Engineer: The target is a lamin tail domain-containing protein from Mycolicibacterium: MGAAYLERALINPVGPDPGHEAVVIGNRATTAVSLHGWRLVDRNGRESKLDAELAAGASAVIVLDGSGVQLGNSGGNLLLVDDRGTQVDSVTYSRIDADVVDRYVRFQR

The starting antibody Fv, heavy chain (HC) and light chain (LC), each numbered sequentially: VH: EVKLVESGGGLVAPGGSLKLSCAASGFTLSKYSMSWVRQTPEKRLEWVAYISKKRGRKYYPDTVKGRFTISRDNAKNTLYLQMSSLKSEDTAIYYCIRFRVGSDYWGQGTTLTVSS VL: DVLMTQTPLSLPVSLGDQASISCRSSQTDEDGILLQRFEWYLQKPGQSPKLLIYRASNRASGVPDRFSGSGSGTDFTLKISRVEAEDLGVYYCFQFLNAQFTFGGGTKLEIK

Folding the sequences together gives this model.
Amino acid sequence: MGAAYLERALINPVGPDPGHEAVVIGNRATTAVSLHGWRLVDRNGRESKLDAELAAGASAVIVLDGSGVQLGNSGGNLLLVDDRGTQVDSVTYSRIDADVVDRYVRFQR
Amino acid sequence: EVKLVESGGGLVAPGGSLKLSCAASGFTLSKYSMSWVRQTPEKRLEWVAYISKKRGRKYYPDTVKGRFTISRDNAKNTLYLQMSSLKSEDTAIYYCIRFRVGSDYWGQGTTLTVSS
Amino acid sequence: DVLMTQTPLSLPVSLGDQASISCRSSQTDEDGILLQRFEWYLQKPGQSPKLLIYRASNRASGVPDRFSGSGSGTDFTLKISRVEAEDLGVYYCFQFLNAQFTFGGGTKLEIK
Repeated sequence: MGAAYLERALINPVGPDPGHEAVVIGNRATTAVSLHGWRLVDRNGRESKLDAELAAGASAVIVLDGSGVQLGNSGGNLLLVDDRGTQVDSVTYSRIDADVVDRYVRFQR
Repeated sequence: EVKLVESGGGLVAPGGSLKLSCAASGFTLSKYSMSWVRQTPEKRLEWVAYISKKRGRKYYPDTVKGRFTISRDNAKNTLYLQMSSLKSEDTAIYYCIRFRVGSDYWGQGTTLTVSS
Repeated sequence: DVLMTQTPLSLPVSLGDQASISCRSSQTDEDGILLQRFEWYLQKPGQSPKLLIYRASNRASGVPDRFSGSGSGTDFTLKISRVEAEDLGVYYCFQFLNAQFTFGGGTKLEIK
């Protein structure tokens, strides 16, 4: 259980285009965490590079622009991988989670 | 050049029906999320319908749900708003909108008056 | 239902004044994402509304830098540093969250 963790996601956005999916990453530590060089990895092996700073106890919203990780409509899983290639967190989300309209859904663990 | 031209407004009795059209040119309508927004005589802006790009998922506020239907005809590049069970509160200028974050396009509007 | 409360409803100014308009959303923003879903529009007389600010603080194309937006949580502010005659009209805040698109009631910026 690393300091940084996958908290929740916007899987089914509604609104003005481009209507991006998003993932929230939290920091449960009492010290800041740099996500520089970390990445998200989806079920199909697509990756999104991260470059964010998380203060102690803070969260950051990572907007997915479609060029890397994509959150599937039928459910899926997501990995958080640090700059050394270590898997720091792993989560799943169901088709029911993906059907939640334009709201963040906490990941199943 | 992007253009959105609304038409089909007019005077309708309460309980009546009317279909608005929005002819789009300069872009392929099905590639964009579209909305209808109305402006009441009191100048309030109220969202009344949304249709997503491609798959055409539709959303409405409770004030019009069940009475209004947004649709599009991709072959005609035209967006529609079918309205039924019209009430005096539906009196407004109706705008067709292509919403994009950072850049939107609004039509000129078409006026619906619901009056006995 | 979401209520967007704008203050003031009417804002009389002299040209060259600074103007400030506030908007509060009744919707809980537990995820801190309303900043990305918040906009300001200006409607000049006889025209359709036009986008001024998107994502709470980004000026739309062609909008002068005397317009600035800010906010946090559910409280947002639009400022005009030096009002010009072309800035007169009705300003609307707007949010799109939880598949709801909600406008504020409007603030009329007008000459004293």

Where does it sit?

Analyst: Mainly on two stretches of target loop, Asn12 to Asp17 and Val101 to Tyr104. The HC and LC CDR3 loops meet the first, and the second lies mostly against the LC. Every structure and binding effect here is computed, not measured.

Engineer: Would LC R37Q/L97V be a predicted gain or loss for binding?

Analyst: A loss. LC Arg37, in CDR1, forms a salt bridge with target Asp102, while LC Leu97, in CDR3, only grazes it. Neutral glutamine cannot keep that charge pairing, a plausible cause, but the variant has no reliable pose to confirm it.

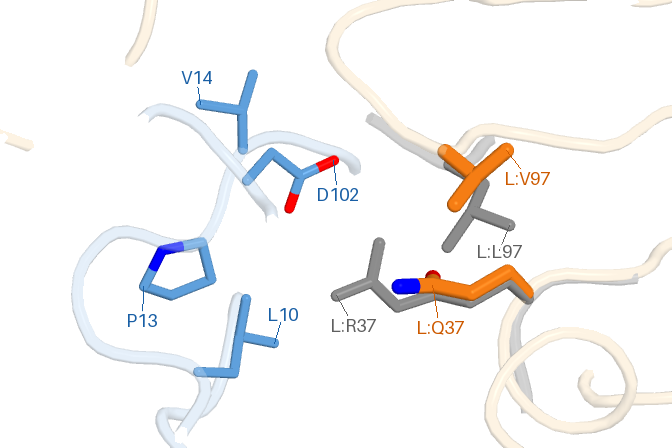
LC R37Q/L97V laid onto the earlier pose near target Val14 and Asp102, with old side chains gray, new ones orange and target residues blue. Throughout, dashed lines are the polar contacts of just the one model drawn; the text counts only contacts that most of the models share.

Engineer: Relative to the working design, still our starting sequence, should LC Q36V/R37K raise or lower binding?

Analyst: Lower it, most likely. LC Gln36 hardly reaches target Val63. Lysine keeps the charge at LC 37, so arginine's reach and forked tip may matter at target Asp102. With both mutated and the pose uncertain, that is only an inference.

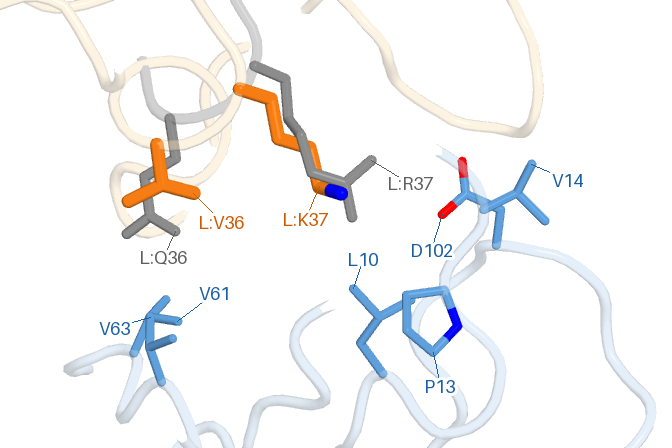
LC Q36V/R37K near target Val63 and Asp102.

Engineer: Does HC S33Q/F99Y cost us anything?

Analyst: Yes, predicted binding drops, and no dependable pose emerges. HC Ser33, in CDR1, hydrogen-bonds to target Asp17 through both side chain and backbone. HC Phe99, in CDR3, rests against target Pro16 and pairs backbones with Asp17. Either larger replacement could crowd this loop.

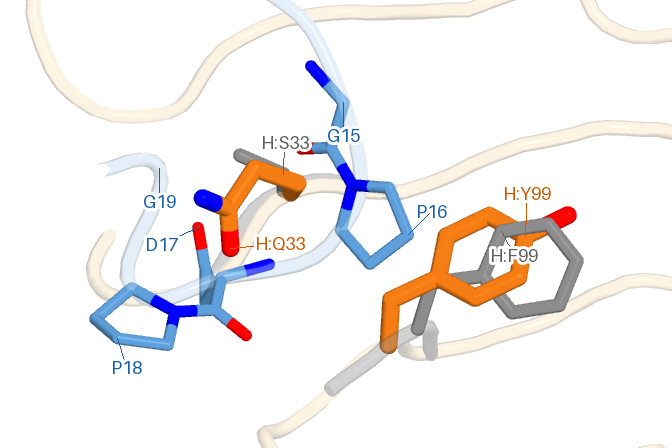
HC S33Q/F99Y laid onto the earlier pose near target Pro16 and Asp17.

Engineer: Is HC R57Y with LC I33A predicted to give the target a stronger partner?

Analyst: No, a weaker one. HC Arg57, in CDR2, hydrogen-bonds to target Asn12, and LC Ile33, in CDR1, lies against target Val61 and Tyr104. Tyrosine may miss that bond and alanine offers less hydrophobic surface, though the new contacts are unresolved.

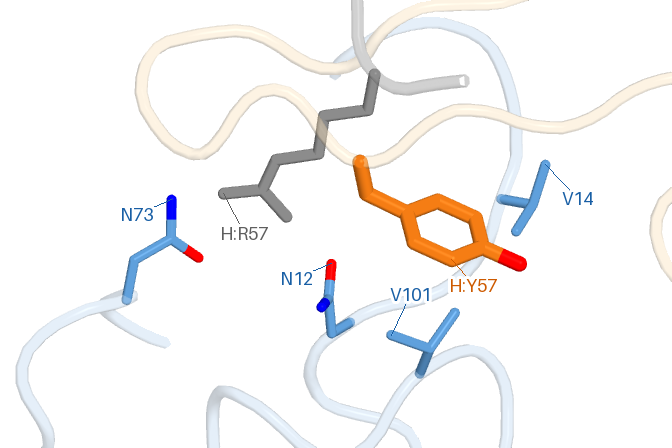
HC R57Y near target Asn12, Val14 and Val101.

Engineer: Compare HC F99E plus LC Q36S with the working design: which is modelled to bind more tightly?

Analyst: The working design. Glutamate swaps the ring on target Pro16 for a negative charge near Asp17, which could repel it. LC Gln36 has little contact to lose, so I suspect the HC mutation, without a trustworthy pose to check.

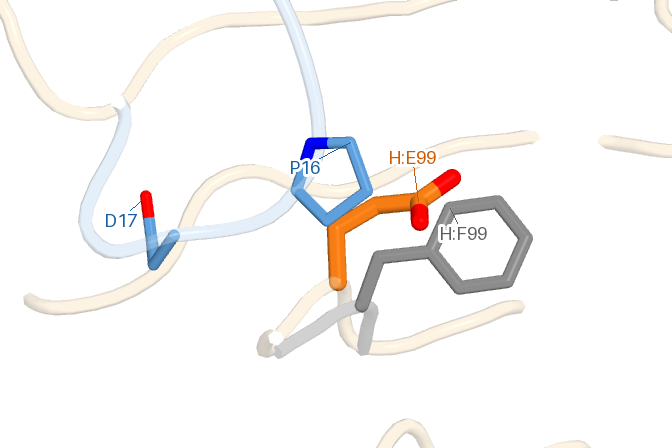
HC F99E laid onto the earlier pose beside target Pro16 and Asp17.

Engineer: Would HC Y32N with LC F101N be a gain or a loss?

Analyst: A predicted loss, with no settled pose. HC Tyr32, in CDR1, just brushes target Asp17, whereas LC Phe101, in CDR3, covers target Gly15. Glycine leaves backbone exposed for a flat ring to lie on, and small, polar asparagine is probably a poor substitute.

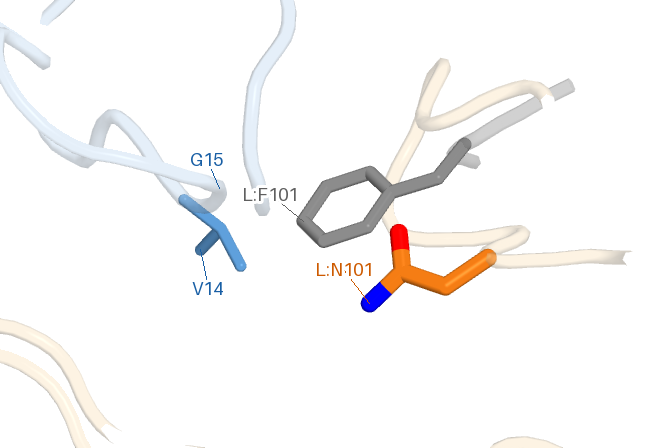
LC F101N beside target Val14 and Gly15.

Engineer: Should HC Y32R alone raise or lower binding?

Analyst: Neither; predicted binding stays about the same. Arginine, like tyrosine, only skims target Asp17, so a nearby positive charge yields no salt bridge. We keep the tyrosine.

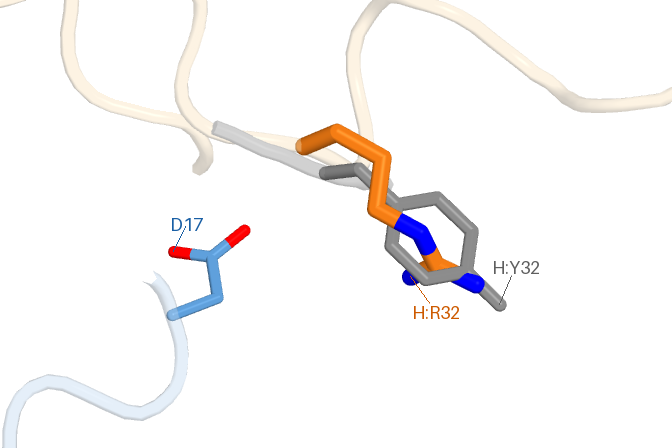
HC Y32R near target Asp17.

Engineer: Does HC S33L cost anything?

Analyst: Yes, binding is expected to fall, and this trial isolates the position. Leucine lacks the hydroxyl that serine offers target Asp17 and puts nonpolar bulk beside a charge. Either could explain it, as the variant cannot be placed with confidence.

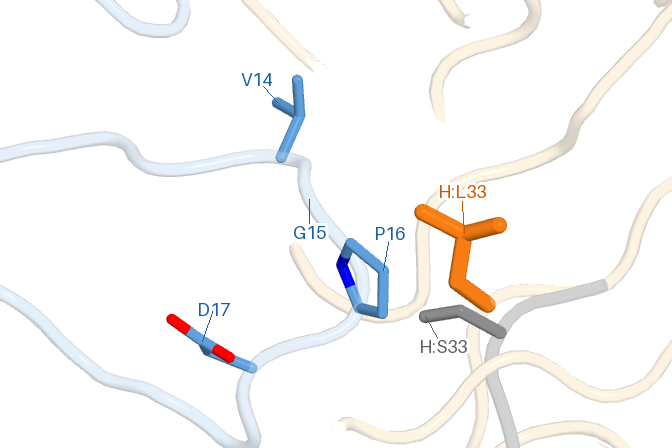
HC S33L beside target Val14 to Asp17.

Engineer: Would HC R55Y/V101L make a stronger partner?

Analyst: Yes, a stronger one by prediction. HC Arg55, in CDR2, has no lasting target contact, while tyrosine settles against target Asn73. In CDR3, leucine keeps valine's packing on target Pro16 and its backbone bond with Asp17. LC Glu30 also gains a salt bridge to target Arg103. The credit cannot be divided, and both mutations enter the working design.

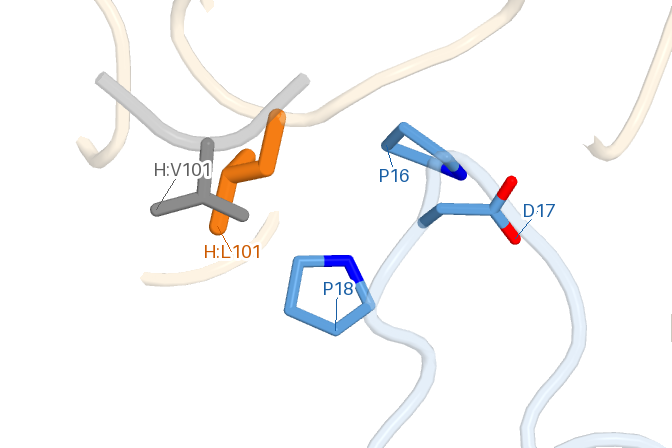
HC V101L beside target Pro16, Asp17 and Pro18.

Engineer: Which is predicted to bind more tightly, that design or its variant with HC F99I and LC F96Y?

Analyst: The working design. HC Phe99 now touches target Gly15 as well as Pro16. Isoleucine keeps only Pro16 and loses the backbone bond with Asp17, perhaps because its branched shape shifts the loop. In LC CDR3, tyrosine adds Gly15 to the Pro16 contact of Phe96, yet the pair still does worse.

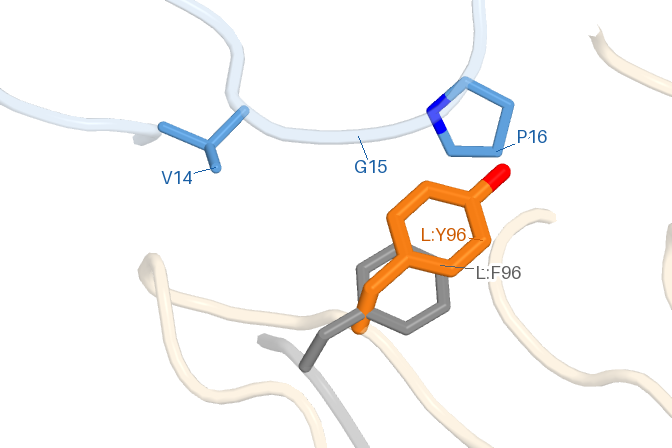
LC F96Y beside target Val14, Gly15 and Pro16.

Engineer: Is HC F99Y/L101S a gain or a loss?

Analyst: A large predicted loss, leaving no credible pose. Both original side chains press on target Pro16 while their backbones bond with Asp17. Serine removes hydrophobic bulk and tyrosine adds a hydroxyl, so together they may undo the proline's nonpolar seat.

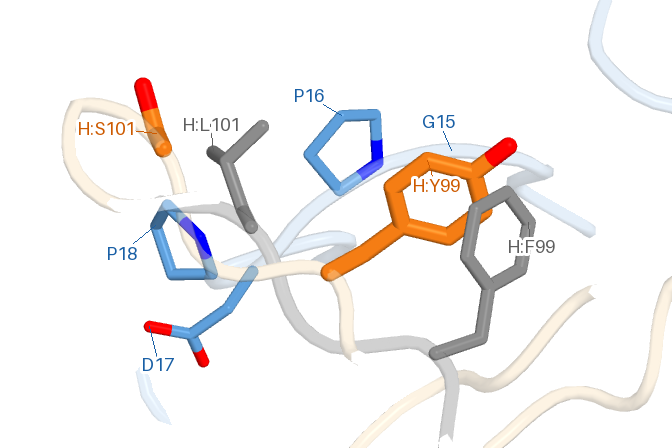
HC F99Y/L101S around target Gly15 to Pro18.

Engineer: Would you expect LC F96H to raise or lower binding?

Analyst: Raise it, most likely. Histidine lies against target Pro16 just as phenylalanine does, so the contacts don't explain the gain. A smaller, more polar ring may simply fit better. It joins the working design.

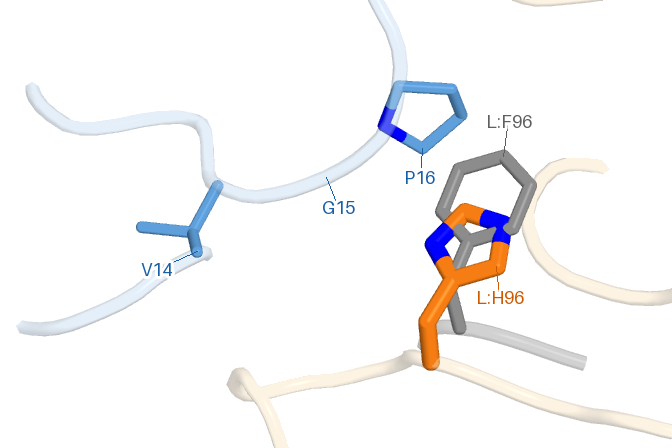
LC F96H beside target Val14, Gly15 and Pro16.

Engineer: Does HC K53S with LC N98R cost us anything?

Analyst: No, it gains predicted binding. HC Lys53, in CDR2, only leans on target Asp17, whereas serine hydrogen-bonds to it. In LC CDR3, arginine keeps asparagine's backbone bond to target Asp102 and its packing on Arg103, though it brings like charges together. The new hydrogen bond is the likelier benefit, but neither mutation is tried alone. Both carry forward.

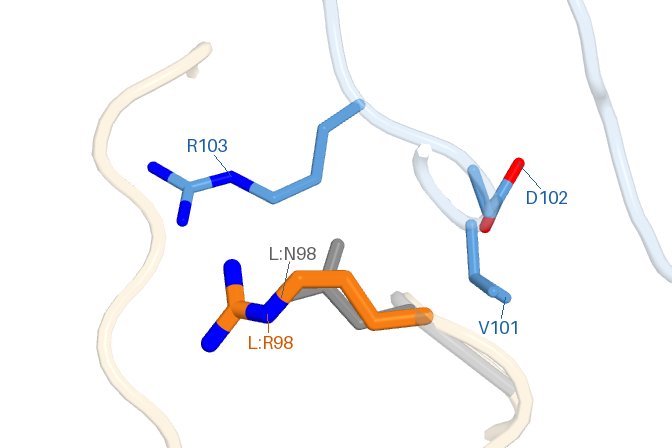
LC N98R beside target Val101, Asp102 and Arg103.

Engineer: Would HC S33G with LC R98W give the target a stronger partner?

Analyst: No, a far weaker one in the prediction. Tryptophan removes the like-charge pairing, keeps the backbone bond and lies against target Asp102 and Arg103. But glycine at HC 33 loses hold of target Asp17, and so does HC Ser53, although HC Leu101 now touches it. HC Arg57 and Tyr59 also lose packing on target Asn12 and Val101, respectively. I infer that HC 33 needs serine's hydroxyl as well as its small size.

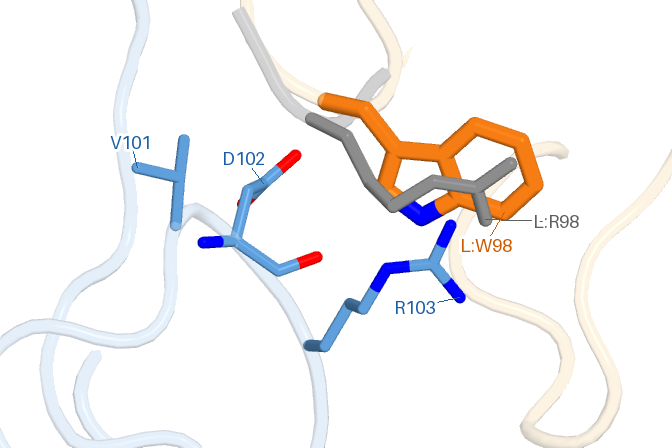
LC R98W beside target Val101, Asp102 and Arg103.

Engineer: Compare LC D31G/R37G with the working design: which should bind more tightly?

Analyst: The working design, by a wide predicted margin. LC Asp31 rests on target Tyr104 and hydrogen-bonds to its backbone, while LC Arg37 pairs with target Asp102. Glycines remove both side chains and may loosen CDR1, though no convincing pose remains to inspect.

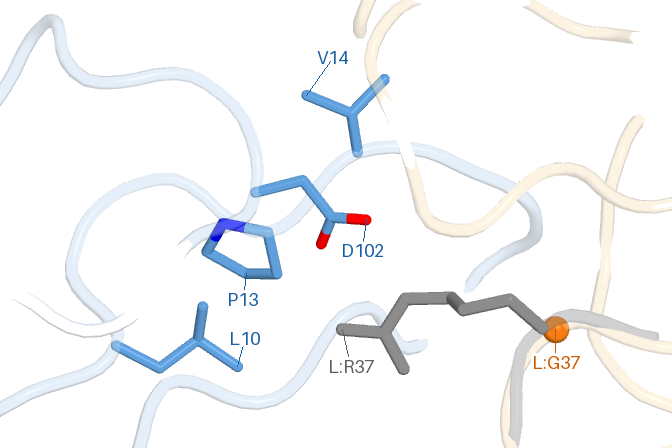
LC R37G laid onto the earlier pose near target Val14 and Asp102.

Engineer: Which design is best overall?

Analyst: The one carrying HC K53S/R55Y/V101L and LC F96H/N98R. It is predicted to bind far better than the start, with a confidently modelled interface: VH: EVKLVESGGGLVAPGGSLKLSCAASGFTLSKYSMSWVRQTPEKRLEWVAYISSKYGRKYYPDTVKGRFTISRDNAKNTLYLQMSSLKSEDTAIYYCIRFRLGSDYWGQGTTLTVSS VL: DVLMTQTPLSLPVSLGDQASISCRSSQTDEDGILLQRFEWYLQKPGQSPKLLIYRASNRASGVPDRFSGSGSGTDFTLKISRVEAEDLGVYYCFQHLRAQFTFGGGTKLEIK

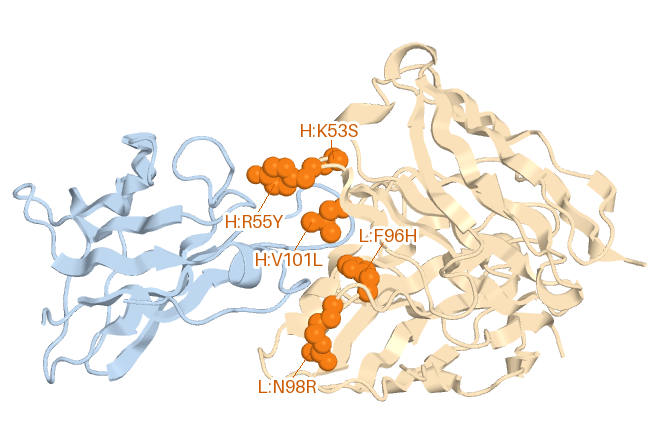
The whole final complex, target pale blue and binder pale orange, with side chains that differ from the start as orange spheres.

Engineer: So what does this target want from a binder?

Analyst: The predictions favor a close grip on target Val14 to Asp17. Asp17 takes hydrogen bonds from small serines at HC 33 and 53 and from the backbone at HC 99 and 101. Pro16 suits rings and hydrophobic bulk: HC Phe99, HC Leu101 and LC His96. HC Tyr50, HC Tyr59 and LC Phe101 cover the Val14 and Gly15 stretch with aromatic rings.

Around that core, they favor LC Arg37 for target Asp102, LC Glu30 for Arg103 and LC Asp31 for Tyr104. HC Arg57 reaches target Asn12 and Asp99, and HC Tyr55 adds packing on Asn73.

They argue against bulk or glycine at HC 33, against replacing HC Phe99 or LC Arg37 even with similar residues, and against small polar side chains at HC 101 or LC 101. Of those warnings, only leucine at HC 33 is tried alone; the rest come from paired mutations.